The target is a creatinase N-terminal domain-containing protein from unclassified Acidobacteriota.

Target sequence: MELTEAHLRRLQSLLAAGFAPISFPLFPAQAAVEKYGFAALLQPVEAGRFQLAAQPGFLIEGNLAVLVEQGGEQWFVWKSRRVRATPKLLADLGRFREELERALEIAGIV

Starting nanobody, numbered sequentially along the chain: QVQLQESGGGLVQAGGSLRLSCAASGSSIIVIKMGWYRQAPGKQREFVAISGYSDTDYAGSVKGRFTISRDNAKNTVYLQMNSLEPEDTAVYYCNVETFTGEYWGQGTQVTVSA

Co-folded model of the target and the binder:
Amino acid sequence: MELTEAHLRRLQSLLAAGFAPISFPLFPAQAAVEKYGFAALLQPVEAGRFQLAAQPGFLIEGNLAVLVEQGGEQWFVWKSRRVRATPKLLADLGRFREELERALEIAGIV
Amino acid sequence: QVQLQESGGGLVQAGGSLRLSCAASGSSIIVIKMGWYRQAPGKQREFVAISGYSDTDYAGSVKGRFTISRDNAKNTVYLQMNSLEPEDTAVYYCNVETFTGEYWGQGTQVTVSA
């Protein structure tokens, strides 16, 4: 789905809420925002709204690292790079997601 | 549609300084990255500097002499060019990446005399 004028206005509201626009080479047509080292890919849906295209990730050198389990621990991984998902980083990820969902007016889905 | 307004070029002596500006405007514009490229007569266009929201990068030939900065509220990027050399003589082009496309300025001439 292409970005409409309504989508662009909603993205501008995210910027006003302190998120920054970002792009990733692996997702060239994907709207994305970042804040304090975390980022999310945004899927445009009807009525100028967005859904999260995937769970938010951590930025490693400007690249989107995804949360995975390896060896009984959780890690943010991008290619051969990884950062251990400490309790603090997991809490910050949760805060990032809550702030983003609030700014996008997304109700939590169980 | 995104429109770019470039300014700040001109003639300067070697060792001098110039400051380039590029302002992006348009309906519902969201700028991701802004940067500068340059093209000297008879040469290919080459990268100079780029600024995202959280990162910057420079061509090796300008590191330490040029500084890129941006004012996100105005969608404006600046290139401060210090210690200019005759080899910096070129047309400088603003480049802007948005969620809806990539845009180029018309170019501004920078001439550095010996």

All structures and outcomes here are model predictions, with no experimental test behind them.

## Round 1

Mutating the binder's Ser28 to Leu, in CDR1, is expected to help. Serine hydrogen-bonds to the target's Glu5 and rests against Leu8. Leucine gives up that bond but lies along Glu5, Leu8 and Arg9 of the target helix. Even charged side chains have hydrocarbon stems, and covering these probably outweighs the lost bond. Leu28 is carried forward in the reference, the best design so far.

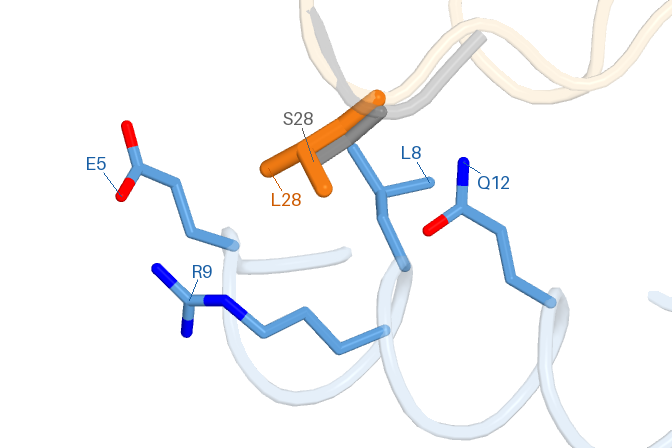
Ser28 to Leu beside target Glu5, Leu8, Arg9 and Gln12, with the old side chain gray, the new one orange and the target blue. Only one of the repeated predictions is pictured each time, with dashes for its possible hydrogen bonds; the description keeps to bonds found in a majority of the models.

## Round 2

Leu28 to Gly with Tyr53 to Leu gives a much poorer predicted binder. In the reference, Tyr53 of CDR2 sits against the target's loop residues Ala20 and Pro21. The variant has no reliable placement on the target. Both mutations remove packing surface, and glycine also loosens the backbone, but their effects cannot be separated.

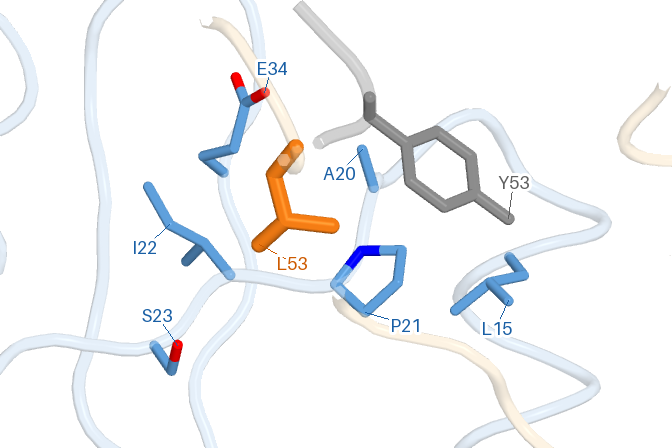
Tyr53 to Leu, overlaid on the earlier pose, near target Leu15, Ala20, Pro21 and Glu34.

## Round 3

Ile30 to Phe is expected to hurt badly. This CDR1 isoleucine nestles among the target's Leu8, Leu11, Gln12 and Pro21, bridging helix and loop. With phenylalanine alone, the model no longer settles on a binding mode. Both residues are hydrophobic, so shape is the likely issue: the site seems to suit a compact, branched side chain.

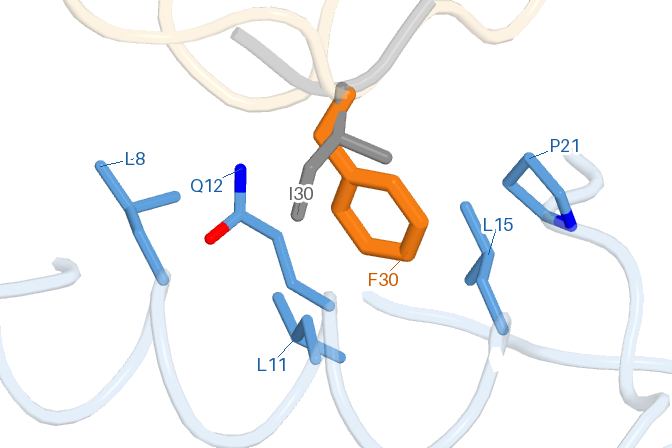
Ile30 to Phe, overlaid on the earlier pose, among target Leu8, Leu11, Gln12, Leu15 and Pro21.

## Round 4

Ser54 to Gly leaves predicted binding about the same. The CDR2 serine only grazes the target's Glu34, and glycine makes no consistent contact, so there is apparently little to lose. The reference keeps serine.

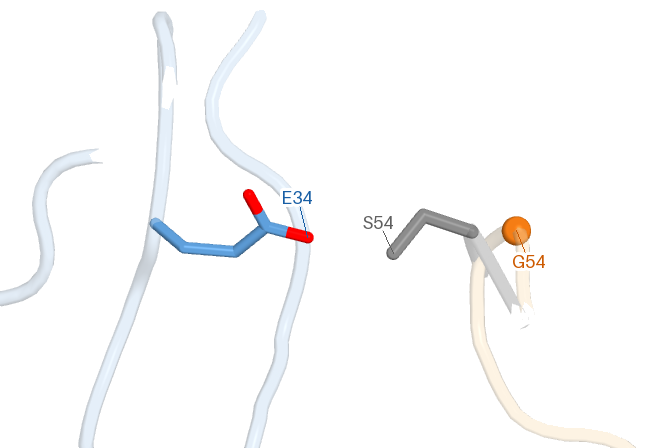
Ser54 to Gly next to target Glu34.

## Round 5

With Ile30 to Arg and Tyr53 to Arg, the nanobody is a far poorer predicted binder, and its position becomes uncertain. Both original residues cover largely nonpolar surface, including the target's Pro21. Burying charge there would be costly, though either arginine could be responsible.

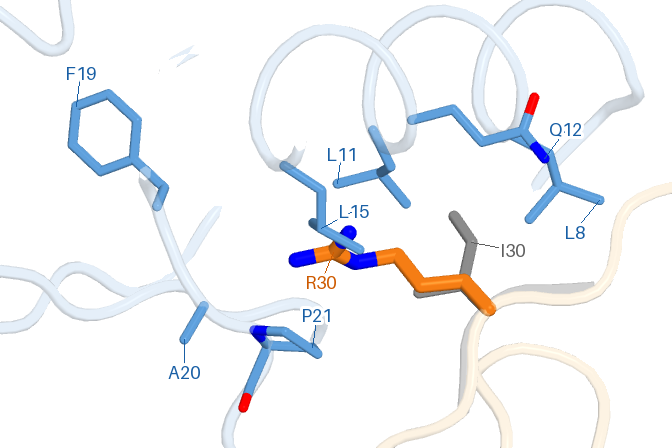
Ile30 to Arg, overlaid on the earlier pose, near target Leu8, Leu11, Gln12, Leu15 and Pro21.

## Round 6

Ile30 to Met together with Tyr53 to Phe is also expected to hurt greatly. No dependable complex emerges, although both mutations look conservative. Methionine trades isoleucine's branched shape for a flexible chain, while phenylalanine keeps the ring that meets the target's Ala20 and Pro21 but drops the hydroxyl. Nonpolar character alone does not appear to be enough.

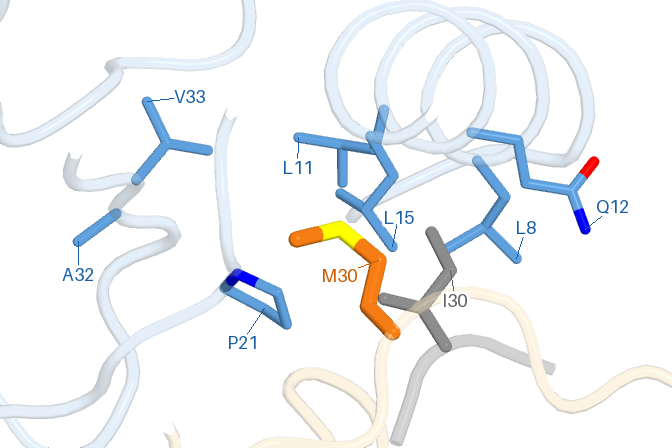
Ile30 to Met, overlaid on the earlier pose, near target Leu8, Leu11, Gln12, Leu15 and Pro21.

## Round 7

Pairing Leu28 to Pro with Ile32 to Leu yields a much poorer predicted binder, with no trustworthy pose. The binder's Ile32 normally lies along the target's Pro21, Ile22 and Ser23. Moving its branch point may spoil that fit, or proline may distort CDR1 where it meets the helix.

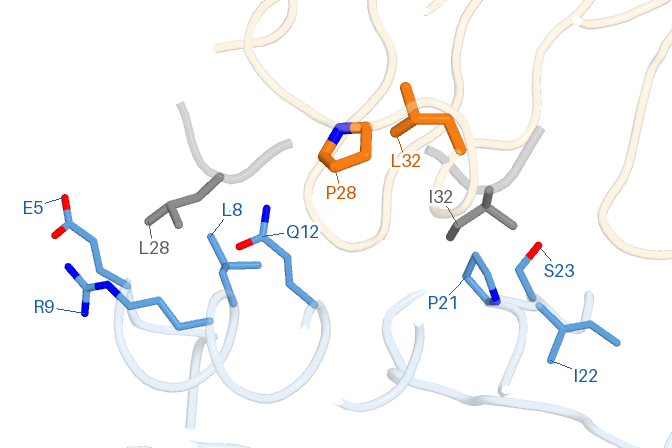
Leu28 to Pro and Ile32 to Leu, overlaid on the earlier pose, with target Glu5, Leu8, Arg9 and Pro21 to Ser23.

## Round 8

Leu28 to Phe plus Glu97 to Pro is expected to hurt severely, and the docking becomes unreliable. Glu97, in CDR3, hydrogen-bonds to the target's Ser23. Proline cannot replace that bond and restricts the backbone, which may account for the loss, although the bulkier ring at 28 could contribute.

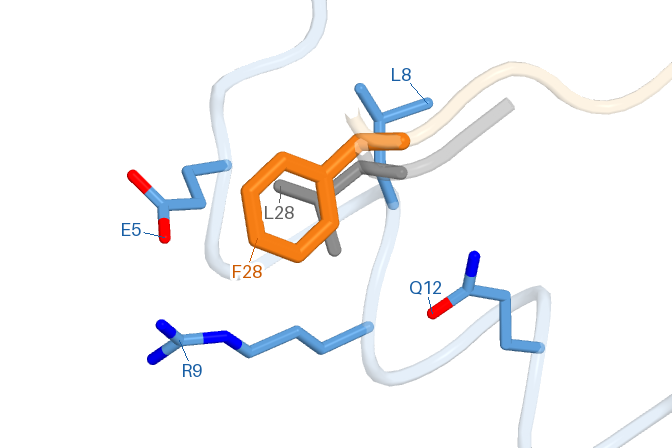
Leu28 to Phe beside target Glu5, Leu8, Arg9 and Gln12.

## Round 9

The variant carrying Leu28 to Tyr and Tyr53 to Lys is a far poorer predicted binder. Tyr28 covers the same helix residues as leucine. Lys53 keeps the target's Ala20 and forms a salt bridge with Glu34, but leaves Pro21, while the binder's Ile30 slips off the target's Leu8. An exposed salt bridge may be poor compensation for a ring stacked on proline, though neither mutation is isolated.

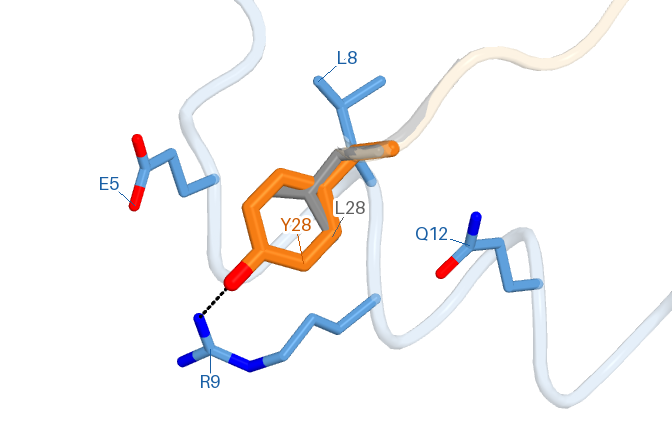
Leu28 to Tyr beside target Glu5, Leu8, Arg9 and Gln12.

## Round 10

Combining Ser54 to Asp with Phe99 to Met is expected to hurt a great deal. Aspartate brings a negative charge close to the target's Glu34. In CDR3, Phe99 fits among the target's Leu3, Leu11, Pro21 and Ala31, and methionine keeps these except Leu3. Repulsion and a less fully occupied pocket are both plausible causes.

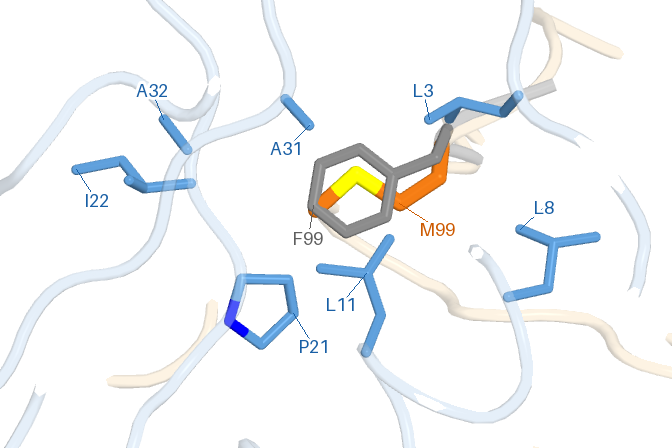
Phe99 to Met among target Leu3, Leu11, Pro21 and Ala31.

## Round 11

Ile29 to Pro alongside Tyr53 to Phe makes a much poorer predicted binder, whose placement is unresolved. Ile29 only brushes the target's Gln12 in the reference, so proline would more likely act through the shape of CDR1 than through lost packing. Phe53 also appears in round 6, but never alone, so its role stays open.

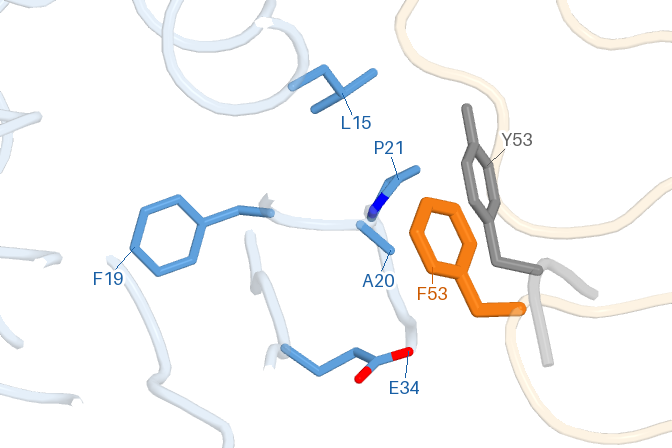
Tyr53 to Phe, overlaid on the earlier pose, near target Leu15, Ala20, Pro21 and Glu34.

## Round 12

Tyr53 to Trp with Phe99 to Tyr is expected to help. The larger tryptophan ring keeps the target's Ala20 and Pro21 and reaches Leu15 on the helix. Tyr99 preserves phenylalanine's packing and adds a hydrogen bond to the backbone of the target's Ala32. Each extends an existing fit, so either or both may supply the gain. This variant becomes the reference.

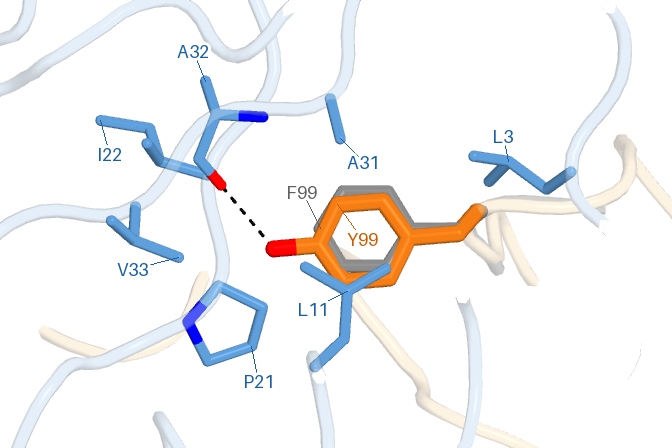
Phe99 to Tyr among target Leu3, Leu11, Pro21, Ala31 and Ala32.

## Round 13

Changing Tyr99 to Arg and Thr100 to Gln produces a far poorer predicted binder, without a credible pose. Arginine puts a charge where the ring fills a nonpolar pocket, and glutamine replaces a small residue resting on the target's Leu8. The charge seems the likelier problem, but the pair cannot establish that.

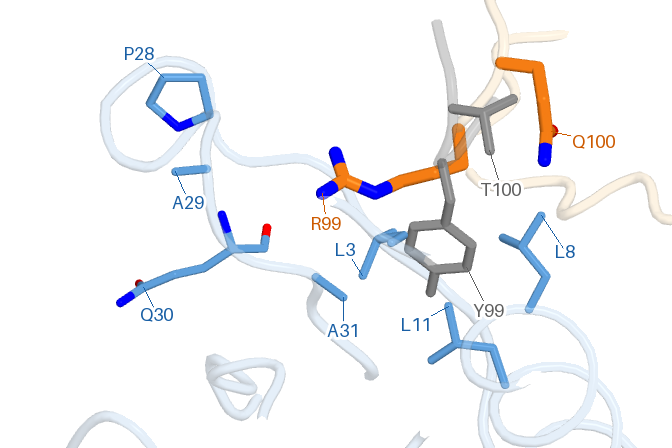
Tyr99 to Arg and Thr100 to Gln near target Leu3, Leu8, Leu11 and Ala31.

## Round 14

Trp53 to Glu with Tyr99 to Arg is expected to hurt heavily. The model cannot place this nanobody with any certainty. Both aromatic residues that flank the target's Pro21 give way to charged ones, which presumably suit this hydrophobic surface poorly.

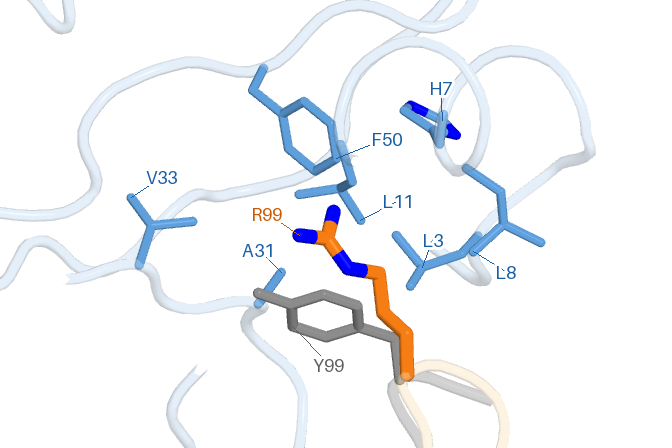
Tyr99 to Arg, overlaid on the earlier pose, near target Leu3, Leu11, Ala31 and Val33.

## Round 15

Thr100 to Tyr gives a poorer predicted binder. Threonine touches the target's Leu8, whereas tyrosine lies against Leu3 and hydrogen-bonds to its backbone. The binder's Tyr99 also picks up the target's Met1. Contacts at a chain end, which is often mobile, may be worth less than the one lost on the helix. Thr100 stays.

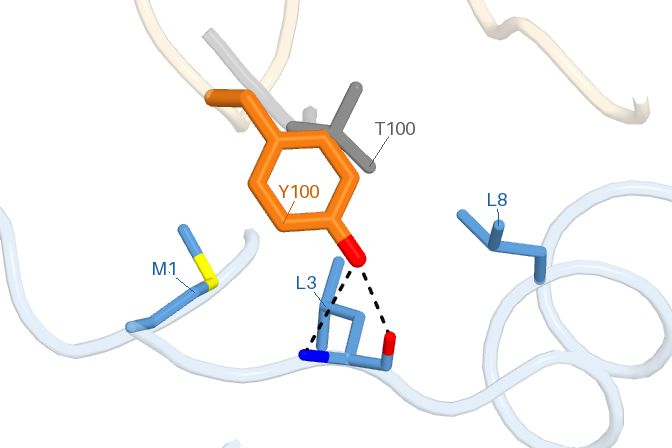
Thr100 to Tyr near target Met1, Leu3 and Leu8.

## Round 16

Together, Ile29 to Leu and Ser54 to Tyr are expected to help. Leu29, like isoleucine, merely skims the target's Gln12. Tyr54 lies against the target's Ala20 and Glu34, adding surface without the negative charge of aspartate, and the binder's Ile30 now reaches the target's Leu15. Tyrosine offers the more visible explanation, but Leu29 could be adjusting CDR1. Both enter the reference.

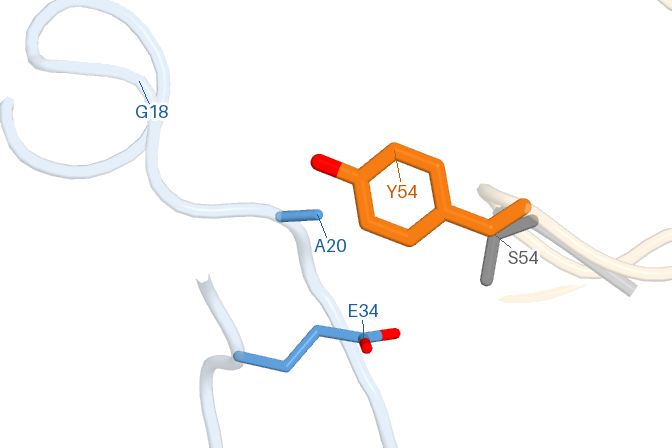
Ser54 to Tyr near target Gly18, Ala20 and Glu34.

## Round 17

With Val31 to Trp and Tyr99 to Trp, the design is a much poorer predicted binder. The binder's residue 31 makes only glancing contact with the target's Pro21 in either form. Trp99 retains the target's Leu11, Pro21 and Ala31, packs against Gln30 and Ala32, and hydrogen-bonds to the Ile22 backbone, but loses Leu3 and the bond to Ala32. The binder's Ile32 and Thr100 also lose the target's Ser23 and Leu8, respectively. The added bulk at either position may be pushing neighbors out of place.

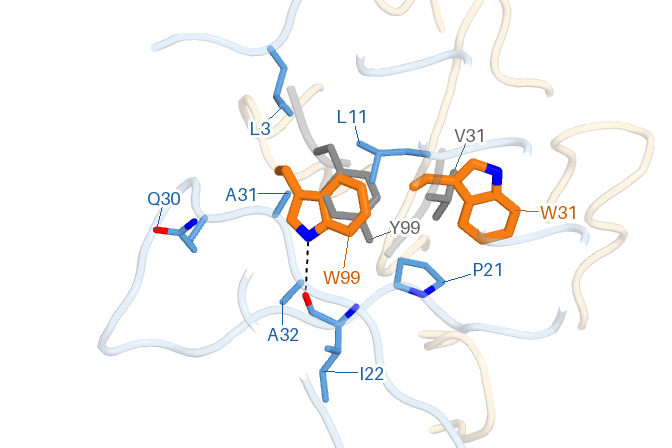
Tyr99 to Trp and Val31 to Trp near target Leu3, Leu11, Pro21, Ile22 and Gln30 to Ala32.

## What the predictions favor

The best design is the round 16 reference, carrying Ser28 to Leu, Ile29 to Leu, Tyr53 to Trp, Ser54 to Tyr and Phe99 to Tyr. It is a far better predicted binder than the start, and its interface is modelled with confidence.

Final sequence: QVQLQESGGGLVQAGGSLRLSCAASGSLLIVIKMGWYRQAPGKQREFVAISGWYDTDYAGSVKGRFTISRDNAKNTVYLQMNSLEPEDTAVYYCNVETYTGEYWGQGTQVTVSA

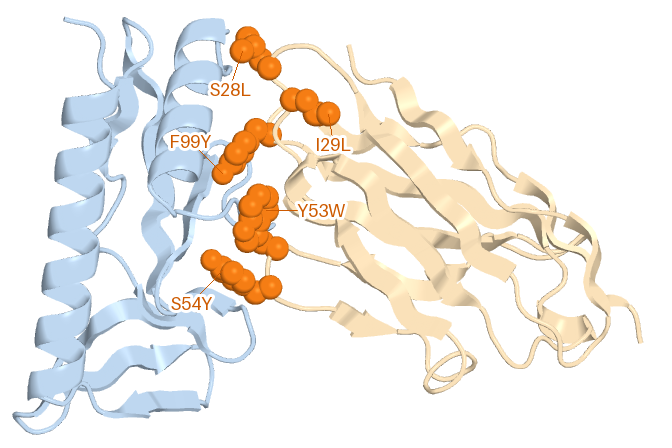
The final complex, with the target pale blue, the binder pale orange and side chains that differ from the start as orange spheres.

The predictions favor close nonpolar packing around the target's Pro21 and the adjacent helix. In CDR1, that means branched aliphatic residues: Leu28 along the target's Glu5, Leu8 and Arg9, Ile30 between helix and loop, and Ile32 along Pro21 to Ser23. In CDR2, it means aromatic rings, with Trp53 spanning the target's Leu15, Ala20 and Pro21, and Tyr54 covering Ala20 and Glu34. In CDR3, Tyr99 fills the nonpolar pocket and bonds to the target's Ala32 backbone, Glu97 bonds to Ser23, and the small Thr100 rests on Leu8.

The clearest things to avoid are phenylalanine at binder position 30 and tyrosine at 100, each unfavorable on its own. Paired mutations also argue, less directly, against charge at 30, 53 or 99, an acid at 54, proline at 28, 29 or 97, and tryptophan at 31 and 99. New contacts tend to be favored when they extend the existing fit without displacing it.